The site on this OsmC family protein from Pseudobdellovibrionaceae mixes exposed aromatic and aliphatic side chains with lysines and arginines, on a largely helical surface. A binder must cover the nonpolar groups while accommodating the positive charges beside them. All structures and binding effects described here are computed rather than measured.

Target sequence: MIQYPTSFFAASEATSGIQTDWFFESQNQQIRCSVPTEFEGPGGALSPEDLFAQALTNCFVATFKVYAEKSRLNFKSLTAKSELIVDLNEEKKPIMKRLVLNVDIFGAENPDRIKFIAQKAFESGFILNSVKTEVTFNLNLI

Starting 76-residue minibinder: GIEDYLSEEDIEEMKFLVREYFETKDEGPLNMLFIIADIANVPKSIIRKFLREIAGLSDEQIEEVWAKYEEFLASR

Modelled complex:
């Protein structure tokens, strides 16, 4: 039984200047971060935008894996790729406006049901439902 | 009724899943049905009514499914 509330933690440590990279540690991995070149940073490391897009993408992957397992539906593999579009809102301020999520599922044992449960995973993913970003879902069974 | 919570497509899929469970006794189809109902926040009373009136299950069949539903809820 999962107990609620449950907590997840994040931390970062940085020095002054747009051109200085910073680091955070997650799951015993040290991750280098930078301001992206699109926002006048050095680039070449993970940006907040990269992490945001990956969180939404991984939300689908994790939710789908859980639903498929509980439904006893097997598949060989999947790829999930996304494009996050940062654009201006009505007040001319940048927002994480849209994300286009493209998923290919390979070797589904029951394609129709895999397709159905993948759609449900997209609709119900916790992180996907916790953002203002408009998310578009494209699914291919191969 | 259940149409206040789920699309016609979802309802038809749930009918299919119940039928497959009784034909095969594979719990996968039932767990998929429970996921659909849970996502849509379908009340327990509406789920039981669906099983009886739409899926056409006997009292014995409903209690069998219900026991598995309670196991699903305890594990989520």

On the starting binder's first helix, Asp10 pairs with target Lys120, Glu13 and Glu20 pair with target Arg113, and Leu17 lies against that arginine. On its second helix, Met32, Ile35, Ile36 and Ile39 together cover target Tyr67, Phe116, Ile117 and their neighbors. Each new design is built on, and compared with, the best so far, called the working design.

If Asp10Glu is applied to the binder, predicted binding stays about level. The longer acid keeps the salt bridge to target Lys120 and also reaches target Phe116. Either acid appears to satisfy the lysine, and Asp10 stays.

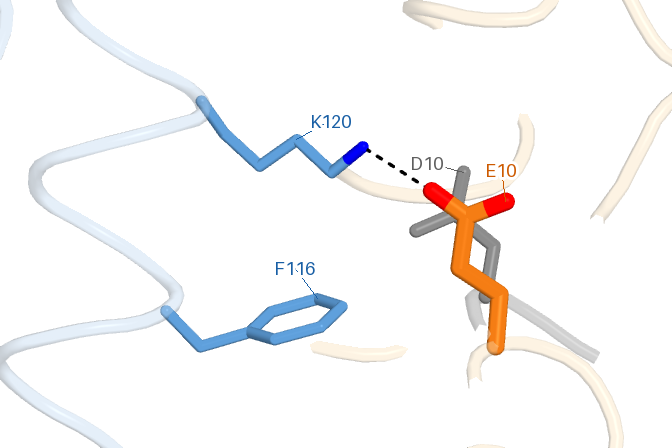
Asp10Glu beside target Phe116 and Lys120, with the old side chain gray, the new one orange and target residues blue. These views use one predicted model apiece and draw its polar contacts as dashes; the text follows the consensus of the predictions, so the two can differ.

The Gly28Ser variant is expected to associate less readily than the working design. Gly28, in the second helix, only grazes target Lys70, Ser71 and Arg72. Serine adds a hydrogen bond to the Ser71 backbone, but binder Leu17 loses target Arg113 and binder Asp26 loses its salt bridge to Arg72. Even a small side chain may disturb this close approach, so glycine remains.

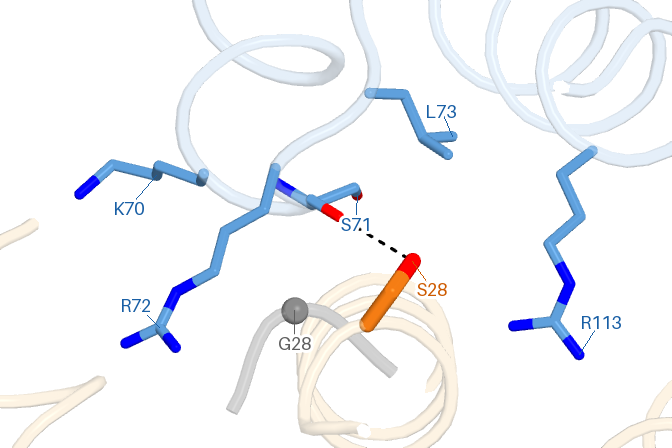
Gly28Ser with target Lys70, Ser71, Arg72, Leu73 and Arg113.

The Ile36Leu variant's affinity is estimated to be close to that of the working design. Leucine preserves this second-helix position's packing on target Phe116 and adds Lys120, while binder Leu17 slips off target Arg113. The two isomers seem to cover the ring comparably, and Ile36 is retained.

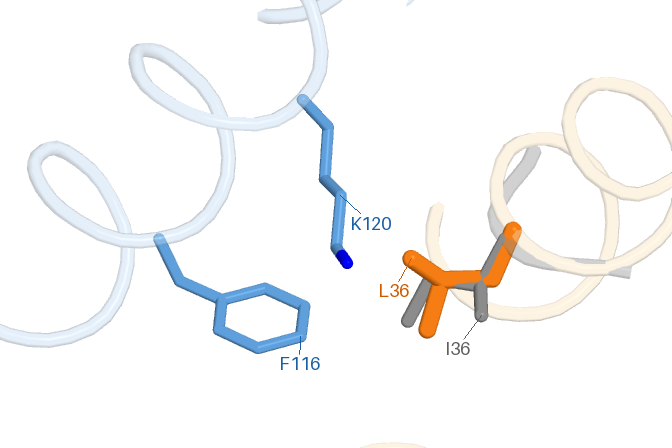
Ile36Leu next to target Phe116 and Lys120.

Glu13Met improves predicted affinity. The glutamate forms a salt bridge with target Arg113 and lies against Phe116. Methionine keeps only the ring contact, and binder Met32 gains target Ser71. A flexible nonpolar chain probably suits the aromatic surface better than a carboxylate, particularly as binder Glu20 also supplies a charge for the arginine. This becomes the working design.

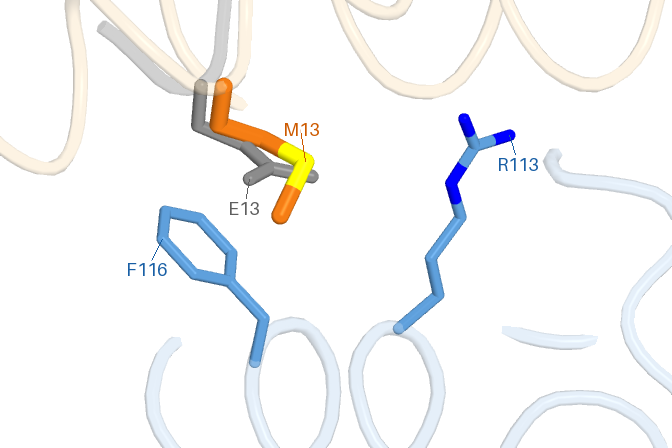
Glu13Met with target Arg113 and Phe116.

Ile39Val and Arg76Gln together render the binder more potent in the model. Valine, one carbon smaller, meets the same target residues as isoleucine (Tyr67, Lys120 and Ser124), and binder Ile36 now reaches Lys120 too. At the binder's C-terminus, arginine brushes target Ile2, while glutamine brushes Ile2 and Tyr4. The helix may seat more snugly, although this comparison cannot divide the credit. Both mutations are carried forward.

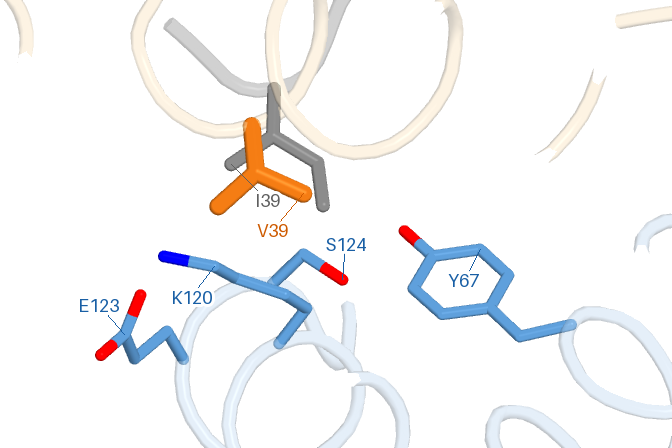
Ile39Val among target Tyr67, Lys120, Glu123 and Ser124.

With Glu9Asp in place, computed binding is about the same as for the working design. Glu9, in the first helix, rests against target Phe116, which the shorter aspartate hardly reaches. That contact apparently contributes little, and Glu9 stays.

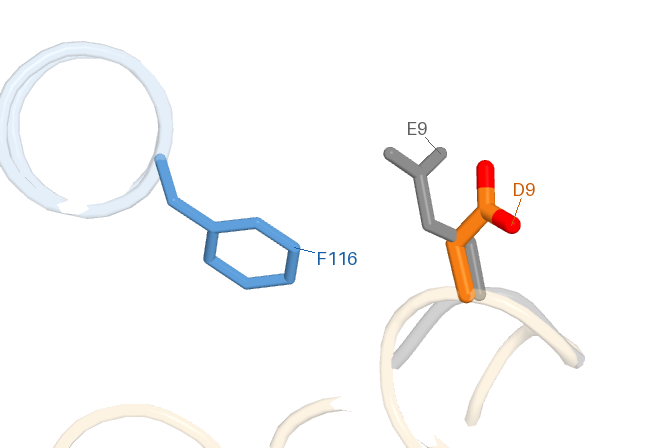
Glu9Asp near target Phe116.

If the binder receives Val42Ala, predicted binding goes up. Neither side chain at this loop position maintains contact with the target, so the contacts do not explain the gain. Ala42 joins the working design.

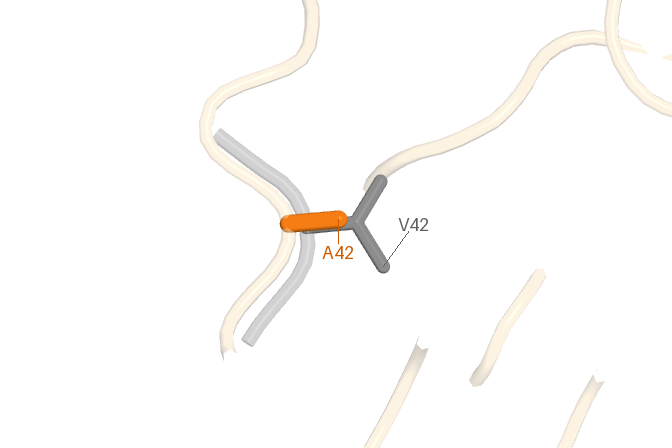
Val42Ala, with no target residue close enough to be drawn.

A design combining Glu9Asp and Leu17Phe is expected to associate far less readily. Asp9 has no stable target contact, and Phe17 lies against target Arg113 as leucine does. Elsewhere, binder Met32, Ile36 and Val39 lose target Phe116, Lys120 and Tyr67, respectively, and new contacts, including binder Met32 with target Leu73, do not compensate. Because Glu9Asp alone is roughly neutral, the likelier cause is the bulky ring shifting the second helix. Neither mutation is kept.

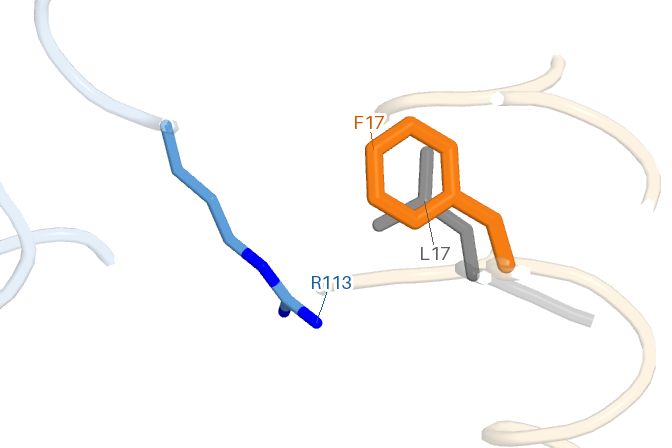
Leu17Phe beside target Arg113.

The Val39Trp variant's affinity is estimated to be far lower than that of the working design. Tryptophan keeps target Ser124 and reaches Glu123 but abandons Tyr67 and Lys120. The indole is probably too large for the space that valine occupies, and Val39 is retained.

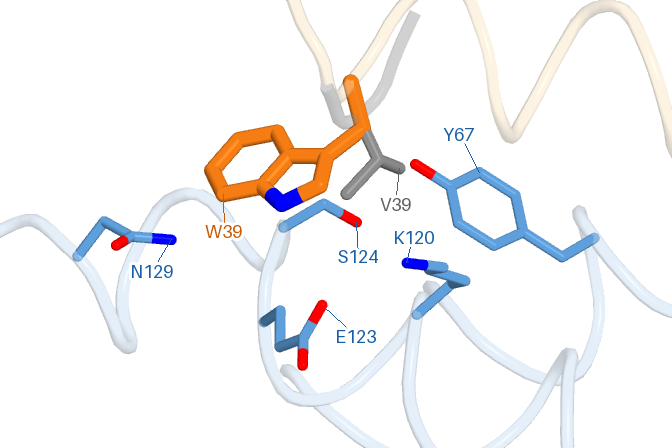
Val39Trp with target Tyr67, Lys120, Glu123, Ser124 and Asn129.

Lys49Ala with Trp66Met leaves predicted affinity essentially as it is. These positions, in the binder's third and fourth helices, make no lasting target contact before or after. A backbone hydrogen bond from binder Gln76 to target Ile2 disappears at no evident cost. The working design is unchanged.

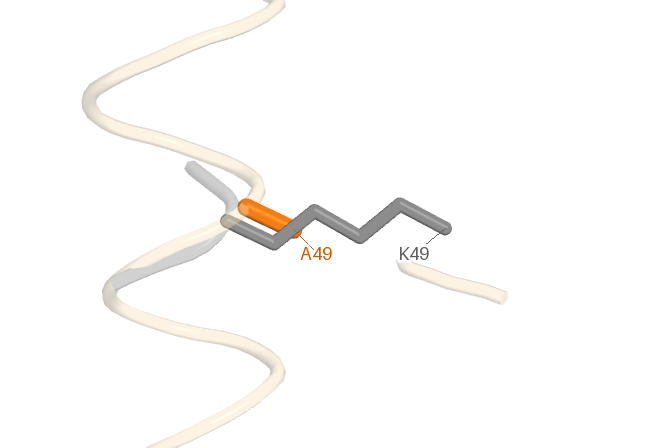
Lys49Ala, with no target residue within drawing range.

Met13Phe and Met32Leu jointly render the binder far less potent in the model. Phe13 keeps target Phe116 and adds Arg113, and binder Glu27 pairs with target Arg72. However, where Met32 spans target Ser71, Arg113, Phe116 and Ile117, leucine holds only Arg113 and Ile117. The shorter reach of leucine, the rigidity of phenylalanine, or both could be responsible. Both methionines stay.

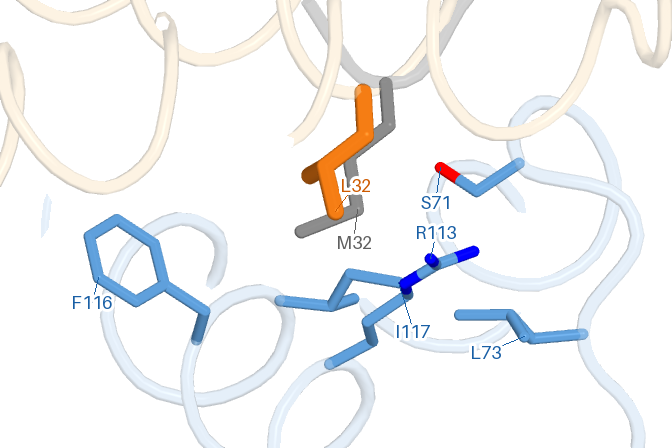
Met32Leu with target Ser71, Leu73, Arg113, Phe116 and Ile117.

With Ile47Val in place, computed binding is comparable to that of the working design. Neither residue at this third-helix position engages the target steadily, and the backbone bond between binder Gln76 and target Ile2 again lapses without apparent penalty. Ile47 remains.

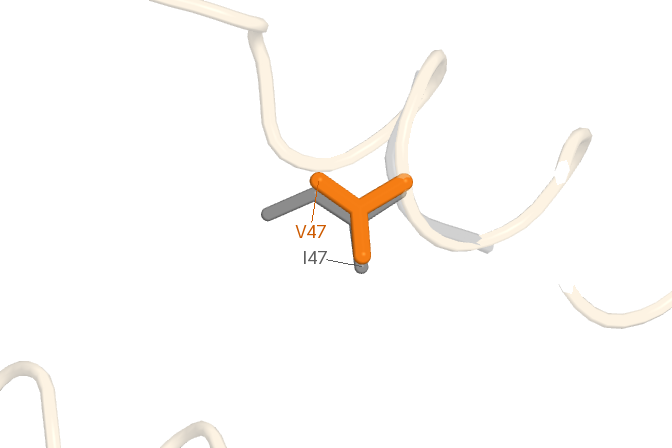
Ile47Val, with no target residue near enough to show.

If Ile35Leu is introduced, predicted binding goes down. Isoleucine bridges target Tyr67 and Ile117, whereas leucine trades Ile117 for Lys70. Binder Asn31 loses its hydrogen bond to the Lys70 backbone, binder Ile36 loses target Lys120, and binder Glu27 replaces Asp26 as the partner of target Arg72. Moving the side chain's branch point outward may unsettle the second helix, so Ile35 is kept.

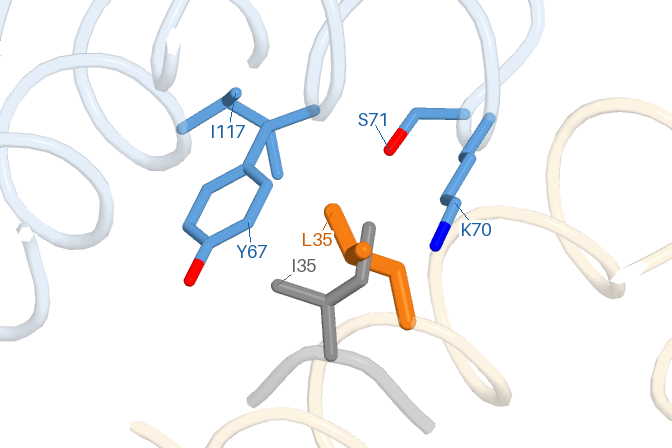
Ile35Leu among target Tyr67, Lys70, Ser71 and Ile117.

The Phe72Ile variant is expected to associate less readily than the working design. Binder Phe72, in the fourth helix, just skims target Lys70. Isoleucine makes no stable target contact, and binder Gln76 loses its hydrogen bond to that lysine. The ring may help position the binder's C-terminal end, though such sparse contacts leave the cause uncertain. Phe72 stays.

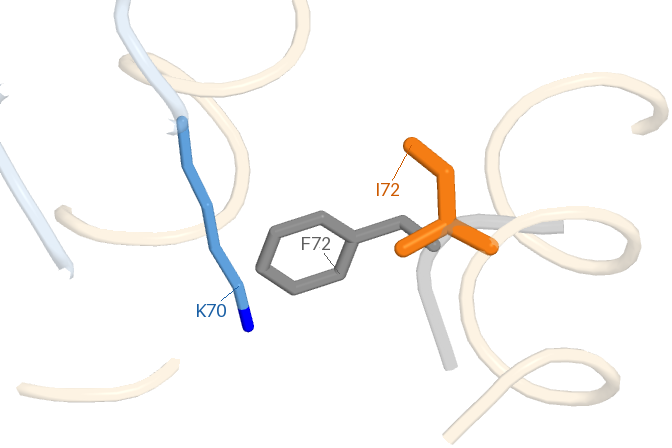
Phe72Ile near target Lys70.

The Ile35Val variant's affinity is estimated to be similar to that of the working design. Valine keeps target Tyr67 and exchanges Ile117 for Lys70 and Ser71. As with leucine, binder Ile36 leaves target Lys120 and binder Glu27 takes over target Arg72, and here binder Val39 also loses target Ser124. Binder Asn31, however, keeps its hydrogen bond and gains packing on target Ser71 and Arg72. This suggests that a β-branched shape matters more at position 35 than reaching Ile117. The working design keeps isoleucine.

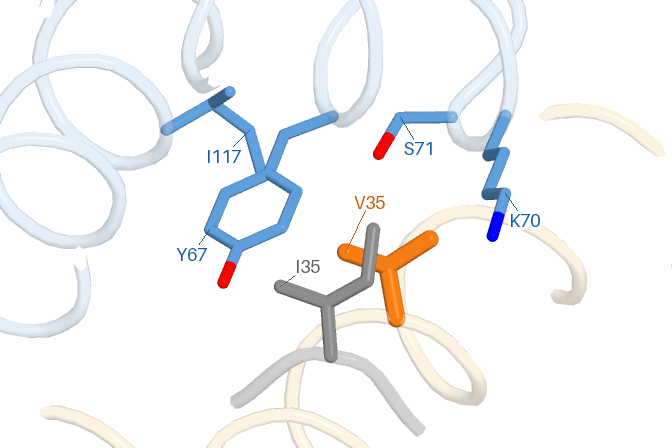
Ile35Val with target Tyr67, Lys70, Ser71 and Ile117.

Gly28Trp sharply weakens predicted affinity. No reliable bound arrangement emerges, so new contacts cannot be assigned. Taken with the serine result, this suggests that target Lys70, Ser71 and Arg72 leave little room for a side chain here. Glycine is retained.

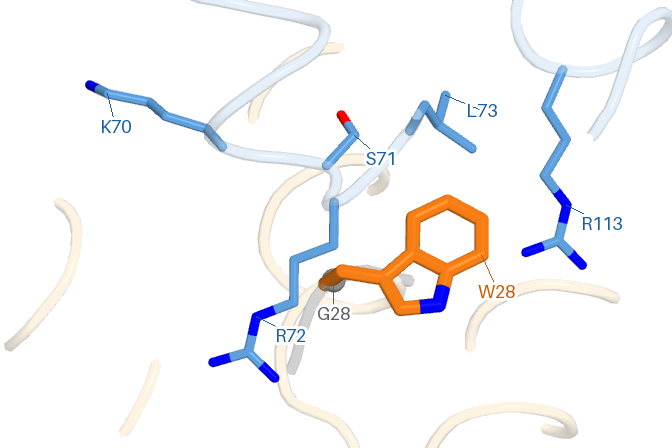
Gly28Trp laid onto the working design's pose, with target Lys70, Ser71, Arg72, Leu73 and Arg113.

The reversion Gln76Arg renders the binder neither clearly more nor less potent in the model. Glutamine hydrogen-bonds to target Lys70 and, backbone to backbone, to Ile2, while arginine only brushes Ile2. These bonds thus look dispensable, which points to Ile39Val as the likelier source of the earlier paired gain and makes the lost Lys70 bond a weak explanation for Phe72Ile. Gln76 stays.

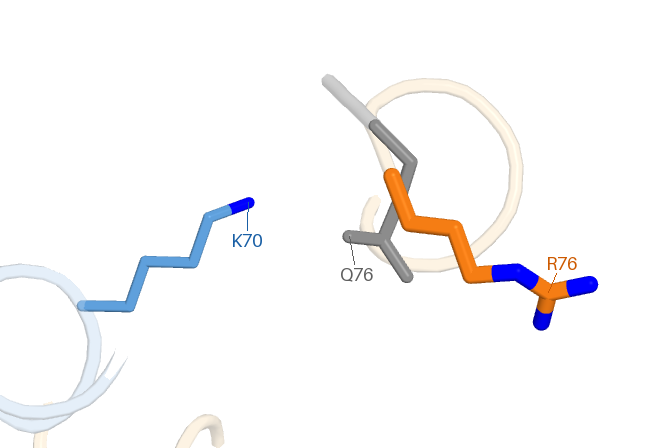
Gln76Arg near target Lys70.

The best design overall carries Glu13Met, Ile39Val, Val42Ala and Arg76Gln. It has a confidently modelled interface and is predicted to bind far better than the starting binder.

Final sequence: GIEDYLSEEDIEMMKFLVREYFETKDEGPLNMLFIIADVANAPKSIIRKFLREIAGLSDEQIEEVWAKYEEFLASQ

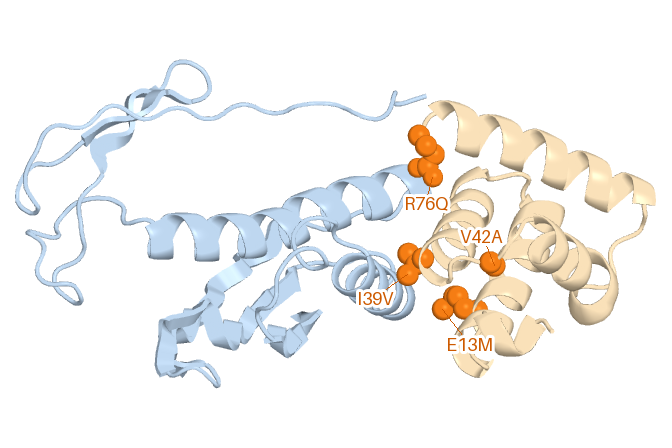
The final complex, with the target pale blue, the binder pale orange and side chains that differ from the start as orange spheres.

For this target, the predictions favor flexible or compact nonpolar side chains at the center of the interface. On the binder, these are Met13 against target Phe116, Met32 across target Ser71, Arg113, Phe116 and Ile117, isoleucine or leucine at 36 on Phe116, and isoleucine or valine at 35 with valine at 39 around target Tyr67. At the rim, the modelled interface pairs binder acids at 10, 20 and 26 or 27 with target Lys120, Arg113 and Arg72, respectively, and binder Asn31 with the target Lys70 backbone. The predictions also favor binder Gly28, Leu17 and Phe72 and, for unexplained reasons, Ala42. They disfavor serine or tryptophan at 28, leucine at 35, tryptophan at 39, the pairing of Phe13 with Leu32, and probably phenylalanine at 17.